The target was a bacterial protein annotated as a putative addiction module antidote protein.

Target sequence: MTNNKTWSEYRKSYLSDPEKAKSYLETAFEEFQTDDDRAALMLALRNVAEAQGGISKLAESVDMKRENLYRTLSEKGNPTLETLRDILNGLHLKIRLEPMVETS

The binder was a nanobody (VHH) of 118 residues, with the starting sequence: EVQLVESGGGLVQPGGSLTLSCAASGSPISGLALAWYRQAPGKKRELVAGIFVNSDTAYMDSVKGRFTISRDNAKNSVYLQMNSLRAEDTAVYYCAAGSEYLDEMAYWGQGTLVTVSS

This is the structural model for those sequences.
């Protein structure tokens, strides 16, 4: 694999649209409920934060040290419910629950 | 582990059309981001089109309106419809797949050659 425009640069441009970012995170949360892959969910949150103004800006808005937020949004991050709520608030997102729907 | 095999390349006249196919095996593609890259002689490989797990798409500017990426999760396949082909579209086209959360694609095909020439 050699010199190409990275997928991450492509994704960052895509995720700068709030509606795309919302749908992306919805998918990541749904996948987490099924596959228990917390690392993927944390990376999805990081990717949206990077696209929506950067992790430093998010850290300021939620009154967290930047280093702590970077660590929380890494593959090994496991935030408390309170920390997750604060991150979602900082991204201007709220949680809504929907019944699971069987598809055919 | 996912194996990707491209097909559909060939020689086509300017203004013509060609459909590239990429068949995946080993694991389902339904949870993966998919992309087509191309590499022209003497040039760096570049992203042409990408498709996310939710089927949203994006394209490099020079192919917008001419190329369409699509996925068929039931057939474990991804496609690139190429219309209004130009000489500058001549390249080896590669199918790639990976987690949409990671920075790099994990799986790559061996490529299929598209030549656009009169």
């Amino acid at each position: 694999m050699t010199n190409n425009k990275t997928w991450s640069e492509y994704r960052k441009s895509y995720l700068s649209d709030p509606e795309k970012a919302k749908s992306y995170l919805e998918t990541a949360f749904e996948e987490f409920q099924t596959d228990d892959d917390r690392a993927a969910l944390m990376l999805a949150l990081r990717n949206v934060a990077e696209a929506q103004g950067g992790i430093s800006k998010l850290a300021e808005s939620v009154d967290m040290k930047r280093e702590n937020l970077y660590r929380t949004l890494s593959e090994k991050g496991n935030p408390t419910l309170e920390t997750l709520r604060d991150i979602l608030n900082g991204l201007h997102l709220k949680i809504r629950l929907e019944p699971m729907v069987e598809t055919s | 582990e996912v194996q990707l095999v491209e097909s559909g390349g060939g020689l086509v006249q300017p203004g013509g059309s060609l459909t590239l196919s990429c068949a995946a095996s080993g694991s389902p593609i339904s949870g993966l981001a998919l992309a087509w890259y191309r590499q022209a002689p003497g040039k760096k490989r570049e992203l042409v089109a990408g498709i996310f797990v939710n089927s949203d798409t994006a394209y490099m500017d020079s192919v917008k309106g001419r190329f369409t990426i699509s996925r068929d999760n039931a057939k474990n396949s991804v496609y690139l419809q190429m219309n209004s082909l130009r000489a500058e579209d001549t390249a080896v086209y590669y199918c790639a797949a990976g987690s949409e959360y990671l920075d790099e694609m994990a799986y790559w095909g061996q490529g299929t050659l598209v030549t656009v020439s009169s």

The site was mostly helical. Target Trp7, Tyr10 and Tyr14 formed an aromatic stretch, with Arg11 among them and Lys20 nearby. The nanobody's CDR2 loop lay along this stretch, while CDR3 also reached target Tyr24, Ala28, Glu31, Ala40, Ala44 and Asn47. Residues are numbered sequentially along each chain, without an antibody numbering scheme. All structures were modeled, and their effects on binding were estimated without any experimental test.

Each trial made one edit to the reference, the best nanobody up to that point. Trial 1 put leucine in place of Asp56 in CDR2 of the starting design. The aspartate lay against target Tyr14, hydrogen-bonded to it and formed a salt bridge with target Lys20. Predicted affinity decreased, and Asp56 stayed. Leucine touched both target residues but could form neither polar interaction, and nonpolar contact was apparently a poor substitute.

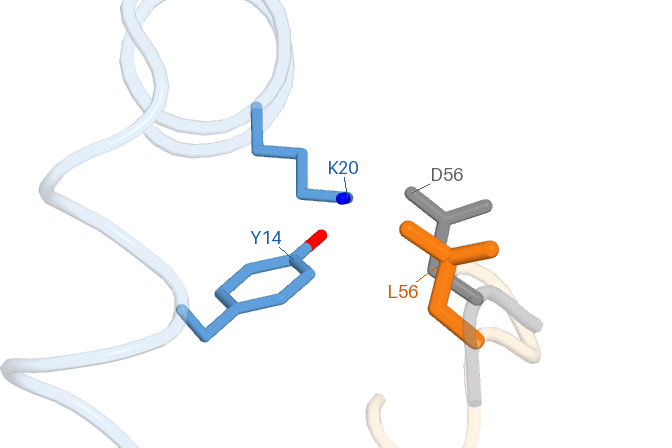
Leucine in place of Asp56, with the old side chain gray, the new one orange, and target Tyr14 and Lys20 blue. Only one of the repeated predictions is pictured each time, with dashes for its possible hydrogen bonds; only those that persist from model to model count as bonds in the text.

Trial 2 tested arginine in place of Ala58, a CDR2 residue that touched target Tyr10 and shared a backbone hydrogen bond with it. Predicted affinity was about the same, so the reference stood. Arginine reached target Tyr10 and Tyr14 and hydrogen-bonded to Ser13, but lost the backbone bond. The cost of confining a long, charged side chain may have offset the added contacts.

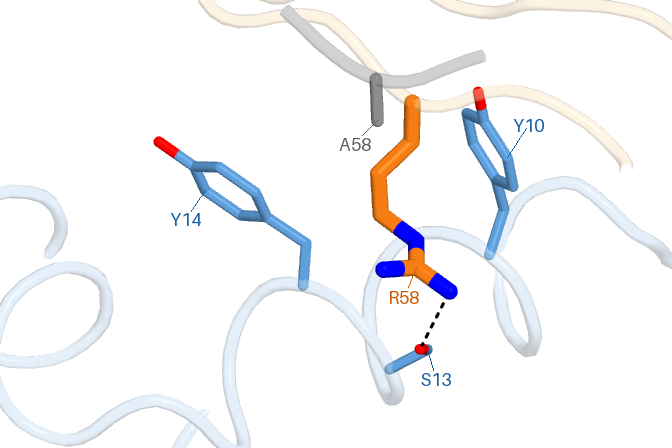
Arginine in place of Ala58, with target Tyr10, Ser13 and Tyr14.

Trial 3 put glycine in place of Glu100 in CDR3. The glutamate rested on target Tyr24 and had backbone hydrogen bonds with Arg11 and Tyr24. The edit was expected to neither help nor hurt, and was not kept. Glycine retained only the Arg11 bond, while binder Val53 gained contact with target Tyr24 and Thr27, and binder Asn54 bonded to target Ser23. These gains may have balanced the losses.

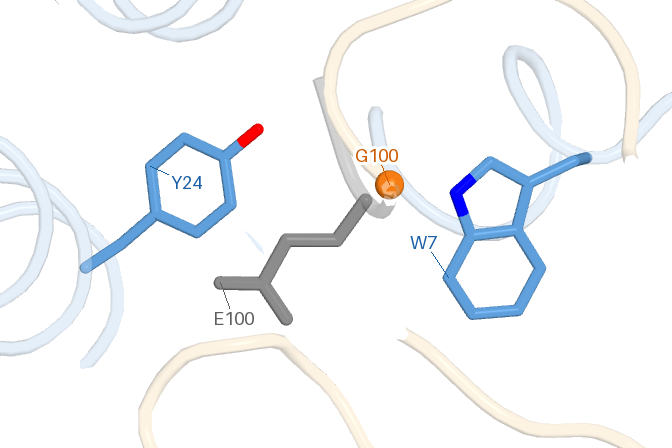
Glycine in place of Glu100, with target Trp7 and Tyr24.

Trial 4 tried glutamine in place of Glu100, the same residue beside target Arg11 and Tyr24. Predicted affinity increased, and this variant became the reference. Glutamine preserved the glutamate's contacts. Elsewhere, binder Tyr101 gained a hydrogen bond to the backbone of target Ala28, and binder Asp103 lost a salt bridge with target Arg46. The benefit plausibly came from covering Tyr24 without drawing a negative charge out of water.

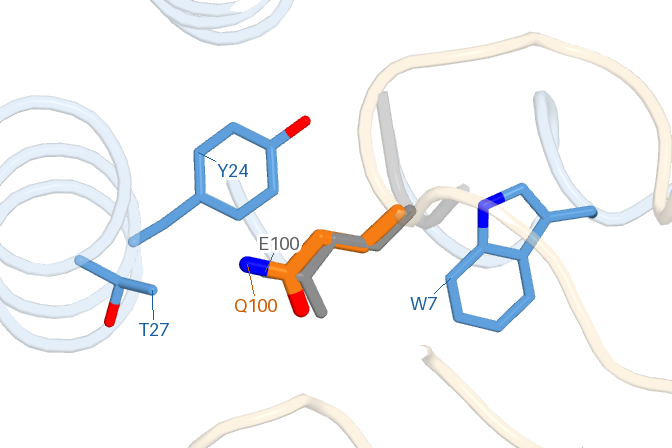
Glutamine in place of Glu100, with target Trp7, Tyr24 and Thr27.

Trial 5 put phenylalanine in place of Tyr101 in CDR3. The tyrosine sat among target Tyr24, Ala28, Ala40 and Ala44, hydrogen-bonded to Glu31 and the Ala28 backbone, and had backbone bonds with Arg11 and Asn47. The edit was expected to hurt binding and was dropped. Phenylalanine lay against target Tyr24, Thr27, Ala28 and Ala44, but of the hydrogen bonds only the one to Asn47 survived. Contacts around target Tyr10 also shifted. Since the two side chains differ by a single hydroxyl, that group probably helped anchor the ring.

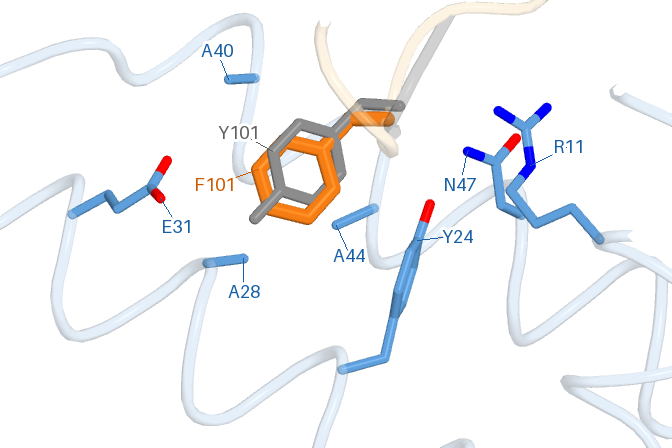
Phenylalanine in place of Tyr101, with target Arg11, Tyr24, Ala28, Glu31, Ala40, Ala44 and Asn47.

Trial 6 tested lysine in place of Leu102, a CDR3 residue whose only contact was a backbone hydrogen bond with target Arg11. Predicted affinity increased, and Lys102 was carried forward with Gln100. Lysine kept that bond and added a salt bridge to Glu75 in a target loop, the likely source of the gain. Target Tyr10 also exchanged its backbone bonds with binder Gly50 and Ala58 for one with Met60, but the same shift had accompanied a decrease in trial 5.

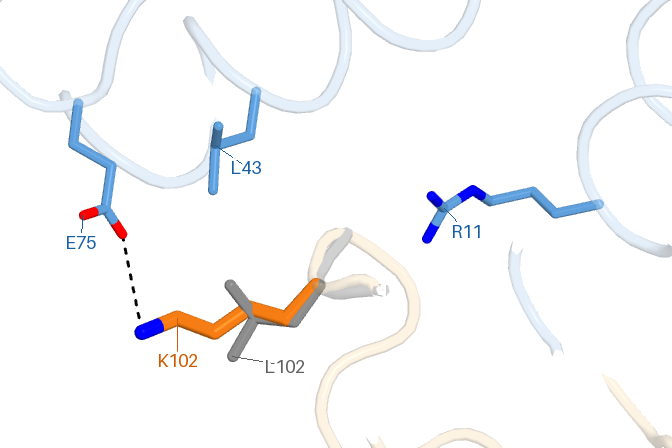
Lysine in place of Leu102, with target Arg11, Leu43 and Glu75.

Trial 7 put arginine in place of Tyr101, which still sat against target Tyr24 and the three alanines and bonded to Glu31. Predicted affinity decreased sharply, and the tyrosine stayed. Arginine formed a salt bridge with target Glu31 but lost Tyr24, Ala28 and the backbone bond with Arg11. The bridge from binder Lys102 to target Glu75 also disappeared. A flexible, charged chain seemed ill suited to this largely nonpolar pocket.

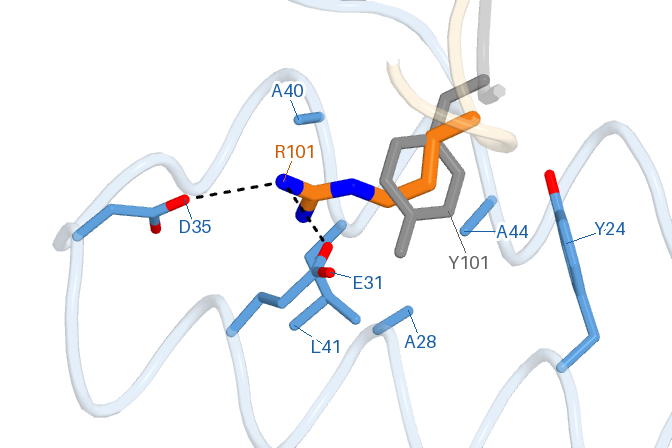
Arginine in place of Tyr101, with target Tyr24, Ala28, Glu31, Asp35, Ala40, Leu41 and Ala44.

Trial 8 tried lysine in place of Phe52, the CDR2 ring nestled against target Trp7, Arg11 and Tyr14. This was expected to hurt binding greatly, and the reference was retained. Lysine touched target Tyr10 and Tyr14 but no longer Trp7 or Arg11. Binder Gln100 and Tyr101 both lost their backbone bonds with Arg11, and new hydrogen bonds elsewhere to target Asn4 and Ser8 did not compensate. The ring probably both filled the aromatic patch and held Arg11 in position for CDR3.

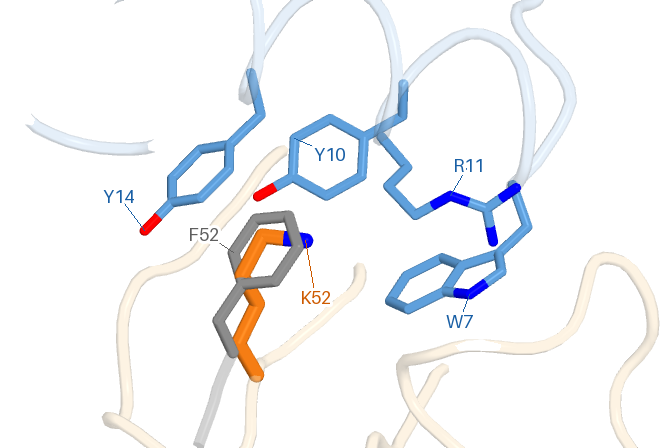
Lysine in place of Phe52, with target Trp7, Tyr10, Arg11 and Tyr14.

Trial 9 put phenylalanine in place of Asp56, the polar partner of target Tyr14 and Lys20. The result was a decrease in predicted affinity, and the edit was set aside. The new ring touched only Tyr14. As with leucine, the missing hydrogen bond and salt bridge were the likely cause.

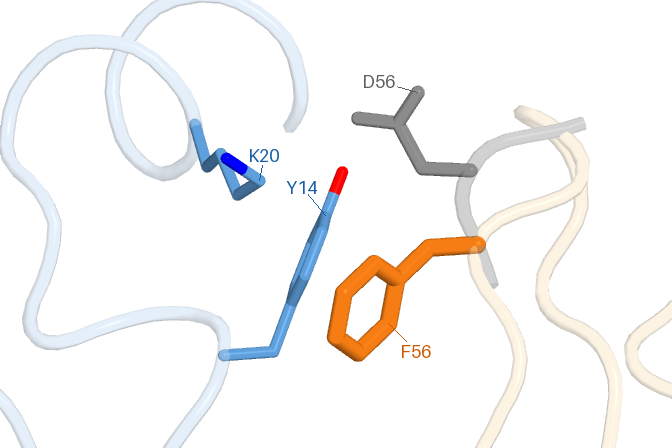
Phenylalanine in place of Asp56, with target Tyr14 and Lys20.

Trial 10 tested isoleucine in place of Tyr101, whose side chain spanned the target pocket from Tyr24 to Glu31. Predicted affinity decreased steeply, leaving the reference unchanged. Isoleucine kept both backbone bonds and touched target Tyr24, Ala40, Leu43 and Ala44, but reached neither Ala28 nor Glu31. Hydrophobicity alone apparently could not replace the tyrosine's length and polar tip.

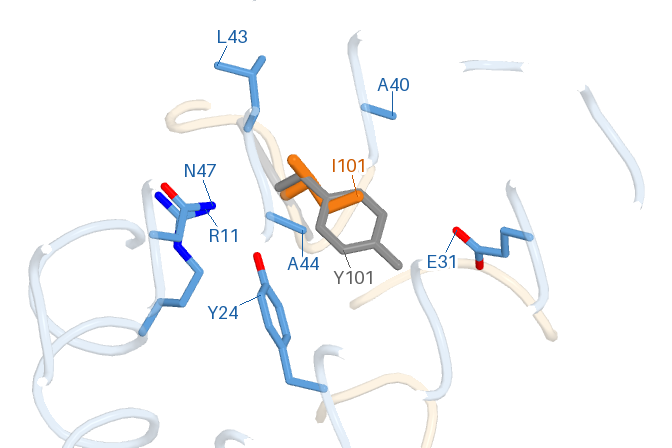
Isoleucine in place of Tyr101, with target Arg11, Tyr24, Glu31, Ala40, Leu43, Ala44 and Asn47.

Trial 11 put valine in place of Ala58, which by then touched only target Tyr10. The edit was expected to help, and Val58 joined Gln100 and Lys102 in the reference. Valine lay against both target Tyr10 and Tyr14, although binder Met60 lost its backbone bond with Tyr10. Arginine had reached the same two rings without a predicted benefit, suggesting that this spot favored a compact, nonpolar side chain.

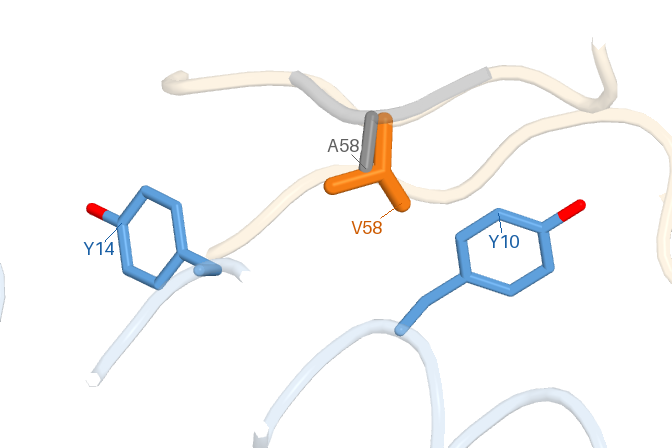
Valine in place of Ala58, with target Tyr10 and Tyr14.

Trial 12 tried valine in place of Tyr101. In this reference the tyrosine contacted target Tyr24, Ala28, Glu31, Ala40 and Ala44, with hydrogen bonds to Glu31 and the Ala28 backbone. Predicted affinity decreased, and the edit was dropped. Valine kept the backbone bonds with target Arg11 and Asn47 and touched Ala40, Leu43 and Ala44, but was probably too short to fill the pocket. The contacts did not explain why it cost less than isoleucine had against the earlier reference.

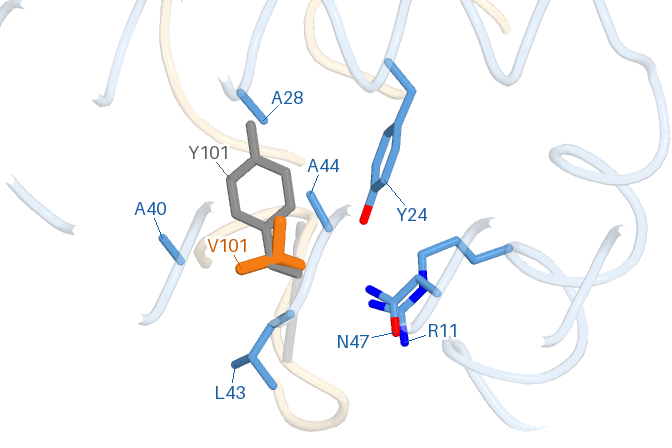
Valine in place of Tyr101, with target Arg11, Tyr24, Ala28, Ala40, Leu43, Ala44 and Asn47.

Trial 13 put serine in place of Gly31 in CDR1, which only grazed the target's Glu31. Predicted affinity hardly moved, and glycine stayed. Serine's contact was just as marginal, consistent with a position at the edge of the interface.

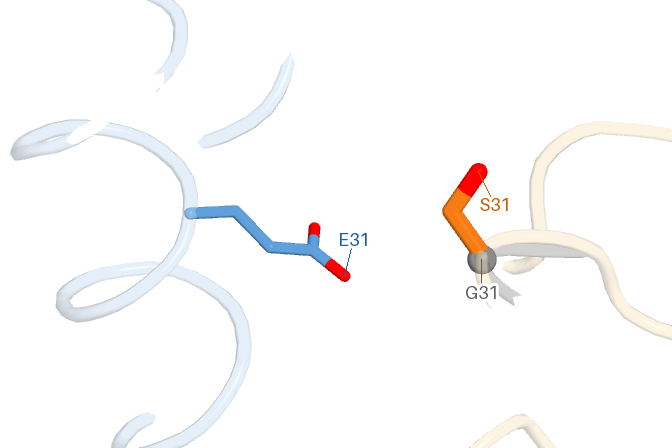
Serine in place of binder Gly31, with target Glu31.

Trial 14 tested glycine in place of Gln100, which rested on target Tyr24 and had backbone bonds with Arg11 and Tyr24. The edit was expected to hurt and was not kept. Glycine lost both bonds and scarcely met Tyr24, and neighboring Tyr101 lost its bond to target Ala28. New contacts elsewhere, including a salt bridge from binder Asp103 to target Arg46, did not make up the difference. Glycine had matched glutamate but fell below glutamine, suggesting that Tyr24 contact paid off when the side chain was neutral.

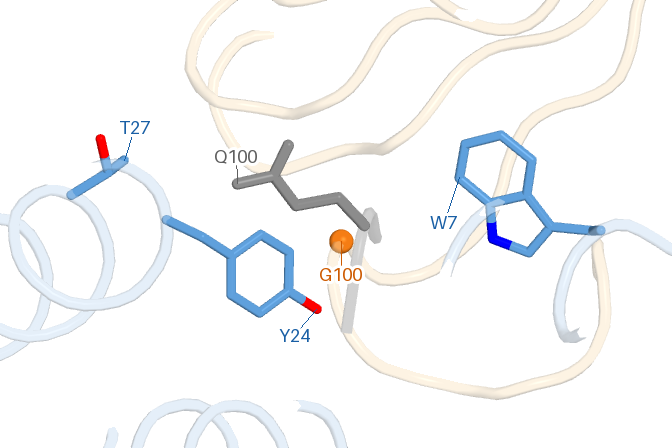
Glycine in place of Gln100, with target Trp7, Tyr24 and Thr27.

Trial 15 put methionine in place of Tyr101, the pocket residue bonded to target Glu31 and Ala28. Predicted affinity decreased, so the reference stood. Methionine reached target Tyr24, Ala28 and Ala44 and kept the backbone bonds with Arg11 and Asn47. It lost Ala40 and both bonds made by the hydroxyl, which likely accounted for the decrease.

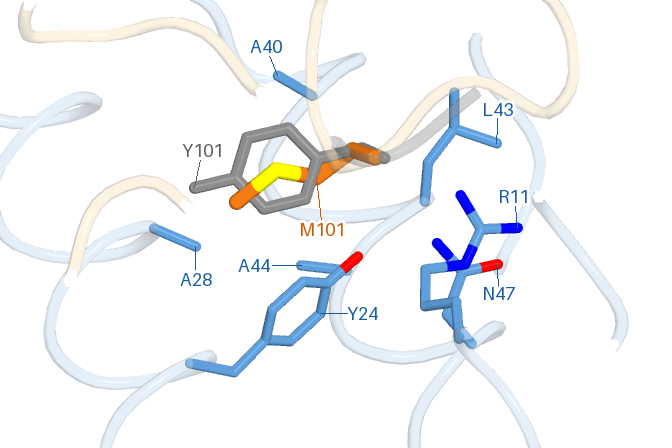
Methionine in place of Tyr101, with target Arg11, Tyr24, Ala28, Ala40, Leu43, Ala44 and Asn47.

Trial 16 tested arginine in place of Tyr101 with Val58 now present, again removing the ring between target Tyr24 and Glu31. It was expected to hurt severely and was discarded. Arginine paired with target Glu31 and this time kept both backbone bonds, but still lost Tyr24 and Ala28. The bridge from binder Lys102 survived, pointing to the pocket itself as the main problem in both arginine trials at this position.

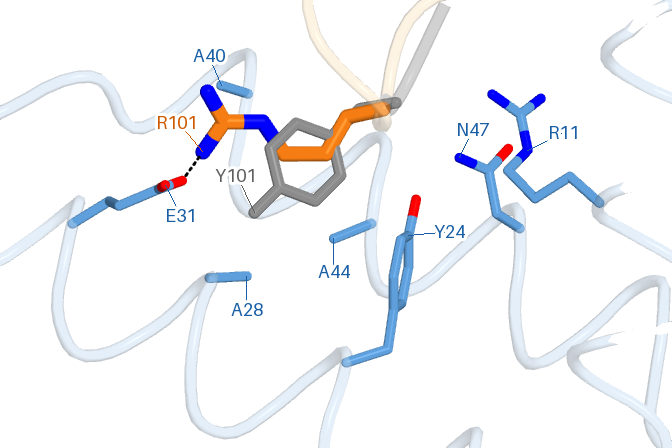
Arginine in place of Tyr101, with target Arg11, Tyr24, Ala28, Glu31, Ala40, Ala44 and Asn47.

Trial 17 put leucine in place of Met105, a CDR3 residue lying against target Trp7. Predicted affinity was essentially unchanged, and methionine was retained. Leucine covered Trp7 too. Binder Asp103 gained polar contacts with target Ser8 and Arg46, while binder Lys102 lost contacts with target Trp7 and Leu43. Either nonpolar side chain seemed adequate here.

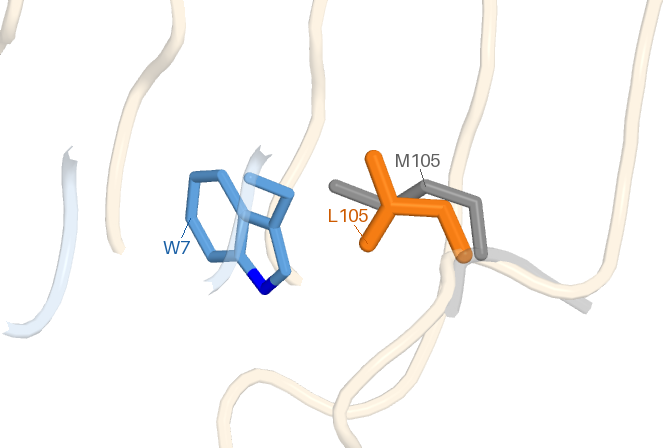
Leucine in place of Met105, with target Trp7.

Trial 18 tried tryptophan in place of Asp56, which still hydrogen-bonded to target Tyr14 and paired with Lys20. Predicted affinity decreased, and the aspartate stayed. The large ring touched both target residues but made neither polar interaction, again suggesting that bulk could not stand in for the carboxylate.

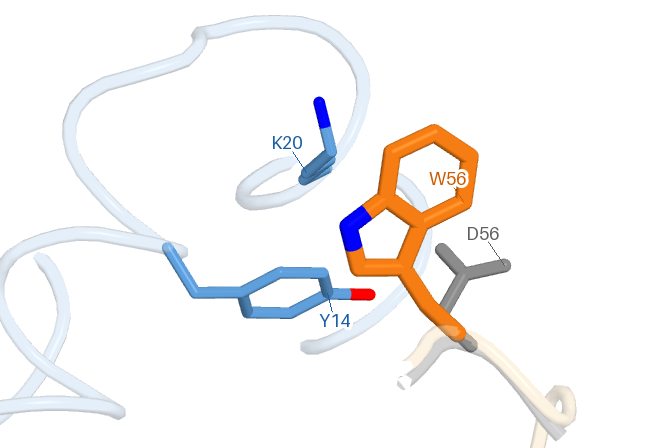
Tryptophan in place of Asp56, with target Tyr14 and Lys20.

Trial 19 put asparagine in place of Gly31, at the fringe of the target's Glu31. No appreciable effect on binding was expected, and the reference was kept. Asparagine likewise only brushed Glu31, probably too far out to form a useful bond. Binder Lys102 lost its contact with target Leu43 at no evident cost.

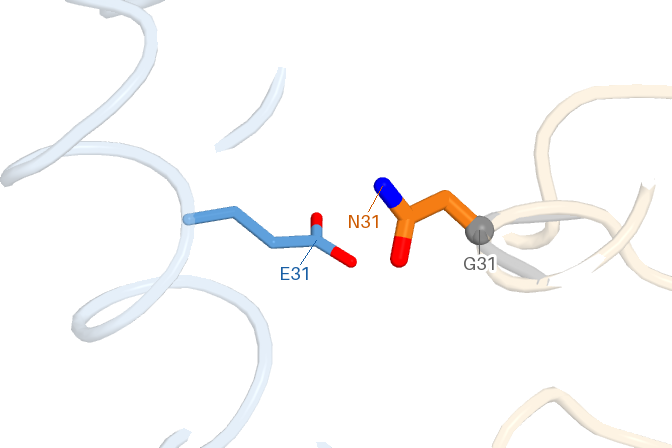
Asparagine in place of binder Gly31, with target Glu31.

The best design in the series was the variant from trial 11, with glutamine in place of Glu100, lysine in place of Leu102 and valine in place of Ala58. Its predicted affinity was far higher than that of the starting design, and its interface was modeled with confidence.

Final sequence: EVQLVESGGGLVQPGGSLTLSCAASGSPISGLALAWYRQAPGKKRELVAGIFVNSDTVYMDSVKGRFTISRDNAKNSVYLQMNSLRAEDTAVYYCAAGSQYKDEMAYWGQGTLVTVSS

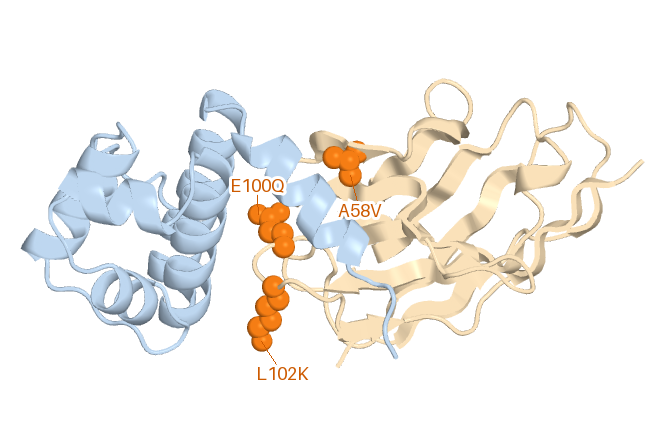
The whole final complex, with the target pale blue, the binder pale orange and the side chains that differ from the start as orange spheres.

The predictions favored a binder built around two aromatic anchors. Tyr101 filled the pocket formed by target Tyr24, Ala28, Ala40 and Ala44 while bonding to Glu31, and it outranked every replacement tried. Phe52 lay against target Trp7, Arg11 and Tyr14, although only lysine was compared with it. Around these anchors, the models preferred complementary charges, with binder Asp56 facing target Lys20 and binder Lys102 facing target Glu75. They also preferred neutral glutamine at position 100 against target Tyr24, and compact, nonpolar valine at position 58 against target Tyr10 and Tyr14.

Binder position 105 accepted methionine or leucine, and position 31 was indifferent to the small polar residues tried. The predictions argued most strongly against arginine or isoleucine at 101 and lysine at 52. They also disfavored removing the hydroxyl of Tyr101, reducing Gln100 to glycine, and trading the polar contacts of Asp56 for hydrophobic bulk.